Student: The target is a nucleoside phosphorylase domain-containing protein from Flavisolibacter tropicus: MHLALSATSRVRDIKEAFHVAFPFLKLEFGKKNYNKYKSAFVDDVTSDDTLLVNIIGTIRQDGIDIAPTQSVGEVALMFQQQFNLPVLVFRKMGTVWIETSETNKLTLEKQNQIGEEALLLIKRSRDIY

The starting design is a 63-residue minibinder: MKLRFLVEEKYVPEFEKFLKRFVRWLRREGVEVDVYIKNGPGYQLVTVDMKNPEDLIRRLRER

How does it sit on the target?

Tutor: Its first strand pairs with a target strand, through backbone hydrogen bonds from binder R4 to target E99 and from binder L6 to target W97. The first helix rests against target T95 and V96, while the second and third strands meet the region around target D44. Every structure and outcome here comes from computational prediction, not from an experiment.

Student: What happens with the binder replacements M1->I and K38->H?

Tutor: They are expected to hurt badly. In the parent sequence, meaning the best design so far, M1 on the first strand touches target E102, and K38 on the second lies against target D44. The candidate has no reliable pose. Losing a positive charge beside an acidic patch may contribute.

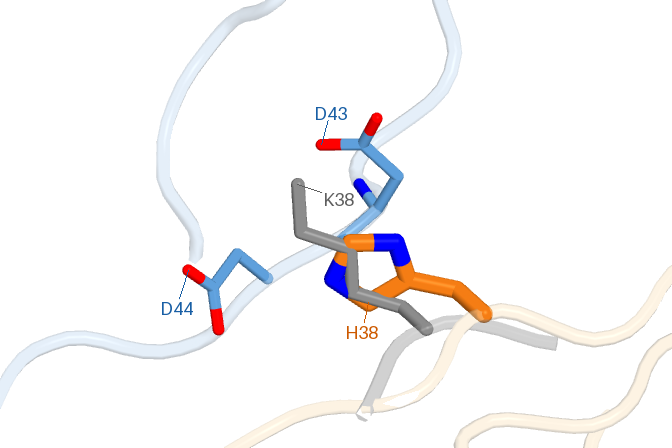
Binder K38->H near target D43 and D44, with the old side chain gray, the new one orange and target residues blue. Dashes in these pictures mark polar contacts in a single prediction; a bond that most other predictions lack is treated as absent in the text.

Student: What about Y11->N with V23->L, both in the first helix?

Tutor: The calculation strongly disfavors them. Binder Y11 rests on target T95, while V23 has no lasting contact. Small, polar asparagine may not replace the ring's packing surface, but the new placement is too uncertain to confirm that.

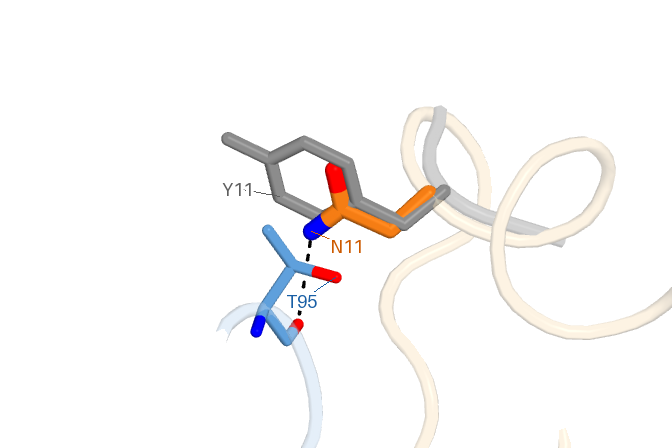
Binder Y11->N beside target T95.

Student: And E8->K with K38->R?

Tutor: That pair is predicted to be highly deleterious. Binder E8 only grazes target W97, and arginine preserves the charge that K38 holds near target D44. Yet the candidate cannot be placed with confidence, and the old contacts do not explain why.

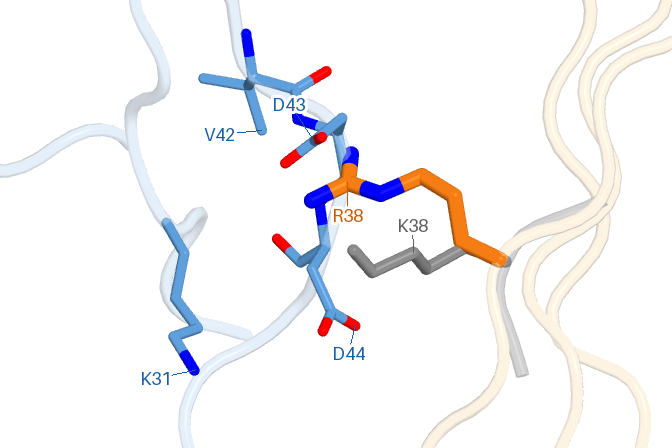
Binder K38->R, overlaid on the parent pose, near target V42, D43 and D44.

Student: Suppose K38->R comes with R4->Q instead?

Tutor: This is computed to be very unfavorable. Binder R4 forms a salt bridge with target E99, hydrogen-bonds to the backbone of target V42 and leans on target L88. Glutamine is shorter and neutral, so it cannot keep the salt bridge. No dependable pose emerges, though either replacement could be responsible.

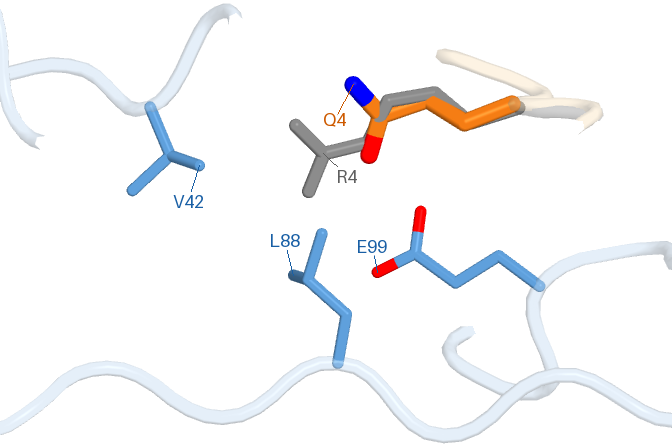
Binder R4->Q, overlaid on the parent pose, with target V42, L88 and E99.

Student: How do M1->N and K38->E fare?

Tutor: They are heavily disfavored. The original contacts with target E102 and D44 give way to an uncertain arrangement. Glutamate would bring negative charge near target D43 and D44, so repulsion is plausible.

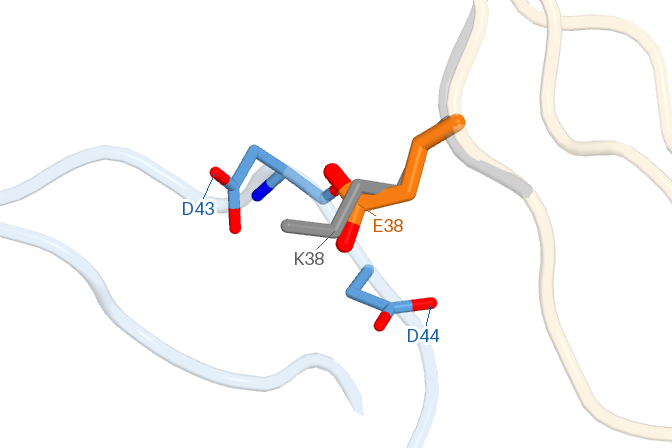
Binder K38->E, overlaid on the parent pose, beside target D43 and D44.

Student: What of N39->D with M50->L?

Tutor: These are expected to help, and the candidate becomes the parent sequence. The positions lie on the binder's second and third strands, and neither holds a steady contact with the target before or after. An effect on the binder's own fold is possible, but the contacts offer no explanation.

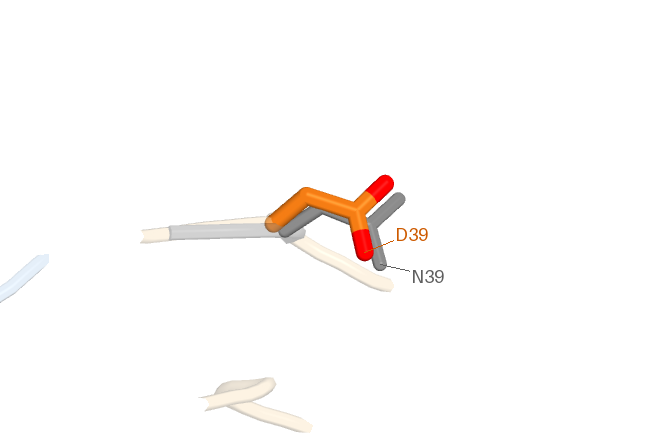
Binder N39->D, with no target residue close enough to draw.

Student: Next, F22->L and K38->S?

Tutor: The calculation disfavors them sharply. Binder position 22, in the first helix, stays off the interface. Serine only brushes target D43 where lysine lay against target D44, and binder R4 loses its contact with target L88. Serine may be too short here, although the helix replacement could also disturb the fold.

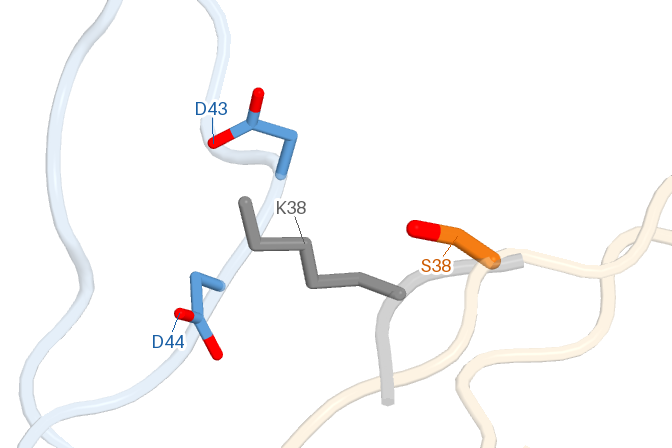
Binder K38->S near target D43 and D44.

Student: What do K2->T and L45->G do?

Tutor: They are predicted to be severely deleterious. Binder K2 hardly reaches target S101 and E102, but L45, on the third strand, sits against target D44 and F90. Glycine removes that side chain and loosens the backbone, which may be why no clear pose remains.

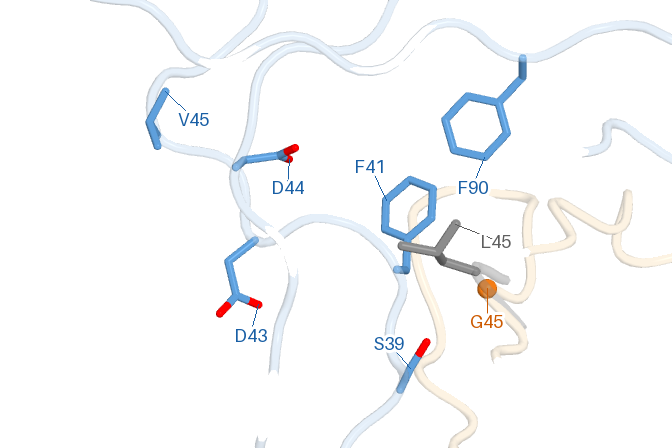
Binder L45->G with target D43, D44, V45 and F90.

Student: And F5->R together with K38->M?

Tutor: Expect them to hurt greatly. Binder F5, on the first strand, nestles against target M93 and I98. The pair puts a charge at that hydrophobic patch and removes one beside target D44. Both look like mismatches, though the new contacts are unresolved.

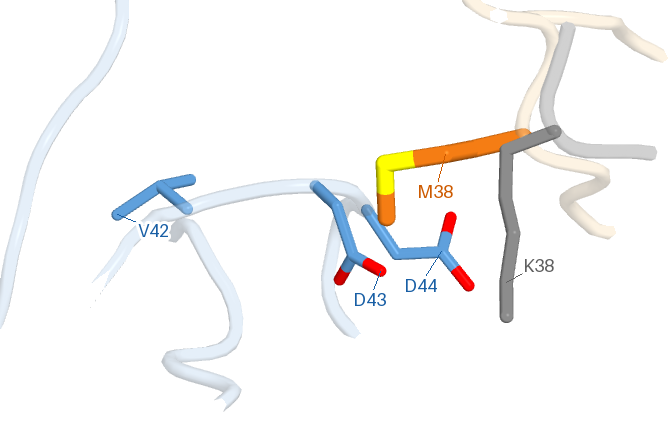
Binder K38->M, overlaid on the parent pose, near target V42, D43 and D44.

Student: How about R4->H and Y11->H?

Tutor: The result is computed to be very unfavorable, with no trustworthy placement. Histidine lacks arginine's reach and dependable charge for target E99, and it offers target T95 a smaller, more polar ring than tyrosine does.

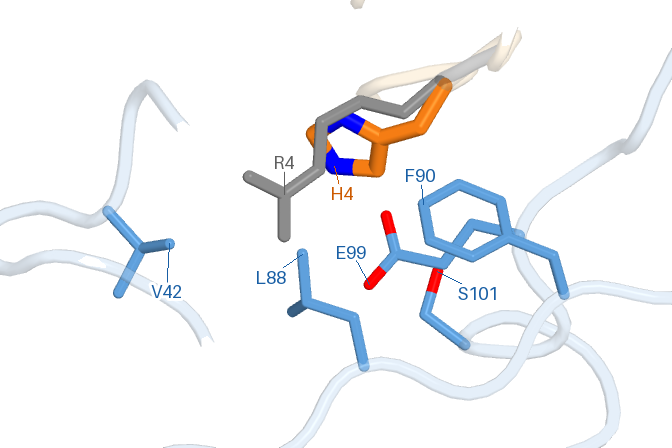
Binder R4->H, overlaid on the parent pose, with target V42, L88 and E99.

Student: At the same positions, R4->Y and Y11->K?

Tutor: These are also strongly disfavored, and the binder's position is again uncertain. Tyrosine cannot form a salt bridge with target E99, and lysine gives target T95 a flexible, charged chain in place of a flat ring. Either loss might matter.

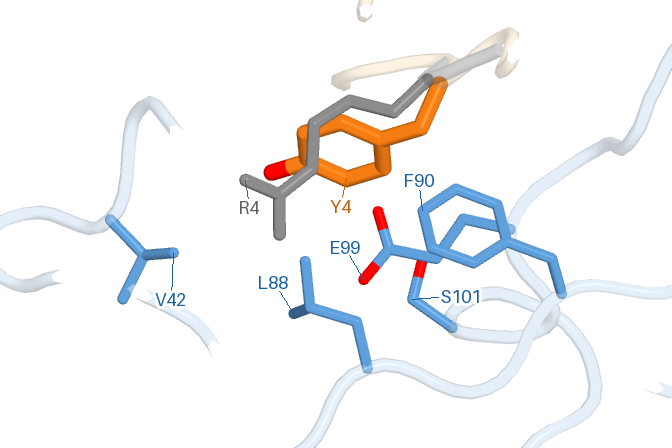
Binder R4->Y, overlaid on the parent pose, with target V42, L88 and E99.

Student: What comes of L6->F with Y11->F?

Tutor: The pair is predicted to be beneficial, and both join the parent sequence. Binder L6 touches target K26, E28 and F90; F6 trades the E28 contact for packing against target W97 and keeps the backbone hydrogen bond. A ring plausibly suits those aromatic neighbors. Binder F11 still meets target T95, so that contact needs no hydroxyl. Elsewhere, binder K38 gains a salt bridge with target D43, while R4 leaves target L88. Neither replacement can take the credit alone.

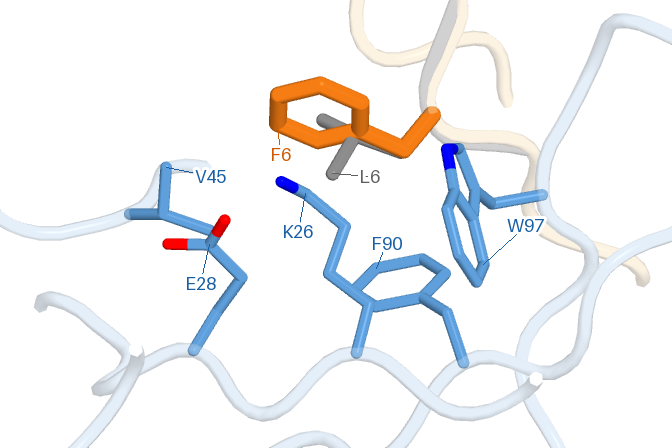
Binder L6->F among target K26, E28, F90 and W97.

Student: From there, F5->N and F6->Y?

Tutor: They are expected to hurt considerably, and the pose becomes unreliable. Asparagine withdraws hydrophobic surface from target M93 and I98, while tyrosine adds a hydroxyl that may be hard to accommodate near target F90 and W97.

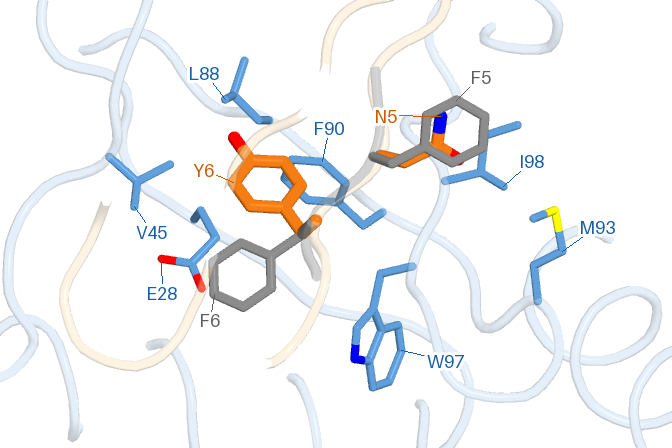
Binder F5->N and F6->Y, overlaid on the parent pose, with target F90, M93, W97 and I98.

Student: What about R4->T and F5->I?

Tutor: The calculation disfavors this candidate by a wide margin and finds no convincing pose. Both new residues suit strands, but threonine cannot supply the charge for target E99, and isoleucine may fit target M93 and I98 less well than a ring.

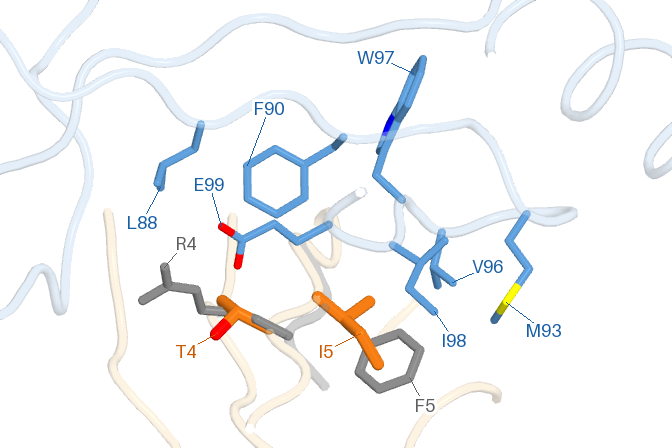
Binder R4->T and F5->I, overlaid on the parent pose, with target M93, I98 and E99.

Student: And F11->W with L45->F?

Tutor: That is computed to be unfavorable. Binder W11 still rests on target T95. F45 keeps leucine's contacts with target D44 and F90 and adds target D43, V45 and L88. Binder F6 also reaches target V45, and K38 gains a salt bridge with target D44. The added contacts do not explain the outcome; perhaps the larger rings strain the fit.

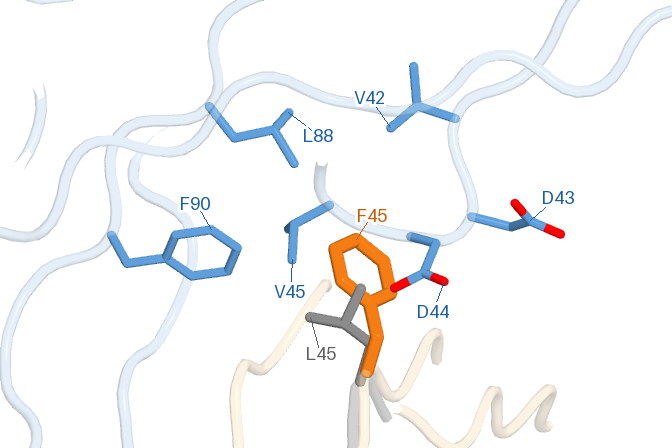
Binder L45->F among target D43, D44, V45, L88 and F90.

Student: How do F5->L and F11->L compare with the parent sequence?

Tutor: They are predicted to be markedly deleterious, leaving the placement in doubt. The parent's rings lie against target M93, I98 and T95. Since leucine is also hydrophobic, ring shape or size probably matters at one position or both.

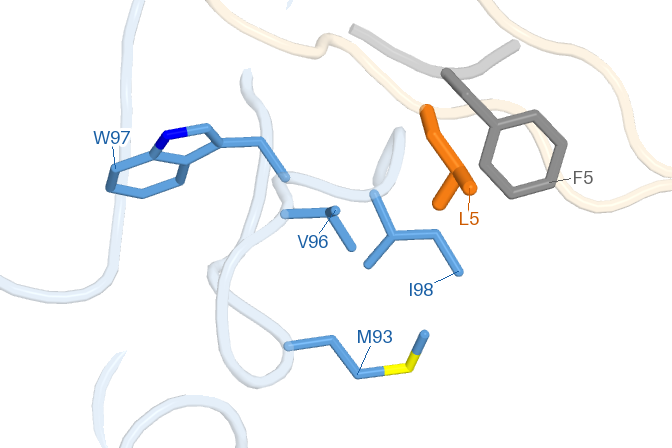
Binder F5->L near target M93, V96, W97 and I98.

Student: Suppose F11->W is paired with F15->Y?

Tutor: The combination is strongly disfavored. These helix positions keep their respective contacts with target T95 and V96. Binder F6 picks up target E28, but K38 loses its salt bridge with target D43. That loss, or a hydroxyl beside the nonpolar target V96, could contribute, as could tryptophan's bulk.

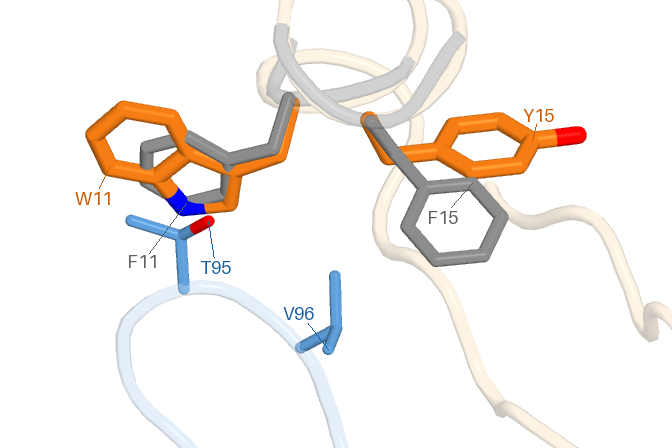
Binder F11->W and F15->Y beside target T95 and V96.

Student: What happens with F5->V and F6->P?

Tutor: They are expected to hurt severely, and no credible pose results. Valine offers target M93 and I98 less surface. Proline removes the aromatic ring and has no backbone NH, so it probably disrupts strand pairing at target W97.

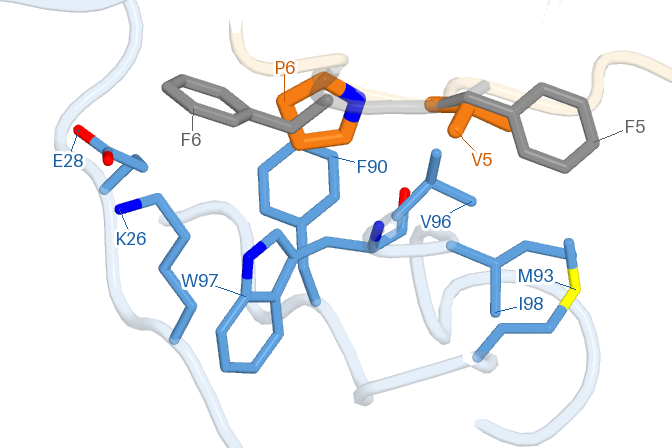
Binder F5->V and F6->P, overlaid on the parent pose, with target F90, M93, W97 and I98.

Student: And F5->M with L45->A?

Tutor: This candidate is computed to be highly unfavorable. Methionine swaps the ring at target M93 and I98 for a flexible chain, and alanine is probably too short to reach target F90 as leucine does. With the pose unsettled, both remain inferences.

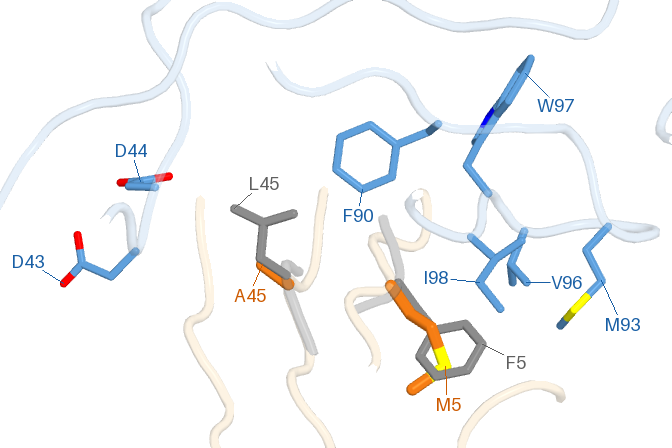
Binder F5->M and L45->A, overlaid on the parent pose, with target D44, F90, M93 and I98.

Student: Which design comes out best overall?

Tutor: The one carrying N39->D, M50->L, L6->F and Y11->F: MKLRFFVEEKFVPEFEKFLKRFVRWLRREGVEVDVYIKDGPGYQLVTVDLKNPEDLIRRLRER

It is strongly favored over the start. Its interface is confidently predicted and also includes a salt bridge from binder E14 to target R126.

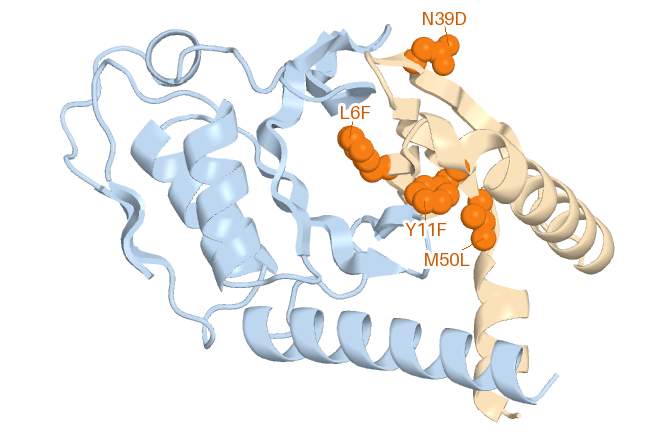
The whole final complex, with the target pale blue, the binder pale orange and side chains that differ from the start as orange spheres.

Student: So what does this target want from a binder?

Tutor: The predictions favor a strand paired with target W97 and E99. It carries arginine at binder position 4 for target E99, phenylalanine at 5 for target M93 and I98, and phenylalanine at 6 for target F90 and W97. On the binder's helix, they favor phenylalanines at 11 and 15, against target T95 and V96. Around the acidic target D43 and D44, the favored design keeps binder K38 for charge, Y43 for a hydrogen bond and L45 for medium-sized hydrophobic packing.

Because the replacements come in pairs, individual preferences are inferred. Still, the predictions disfavor every candidate that replaces binder R4, F5 or K38, even conservatively. They also weigh against shrinking or enlarging L45, putting proline in the pairing strand, or adding bulk to the helix's phenylalanines.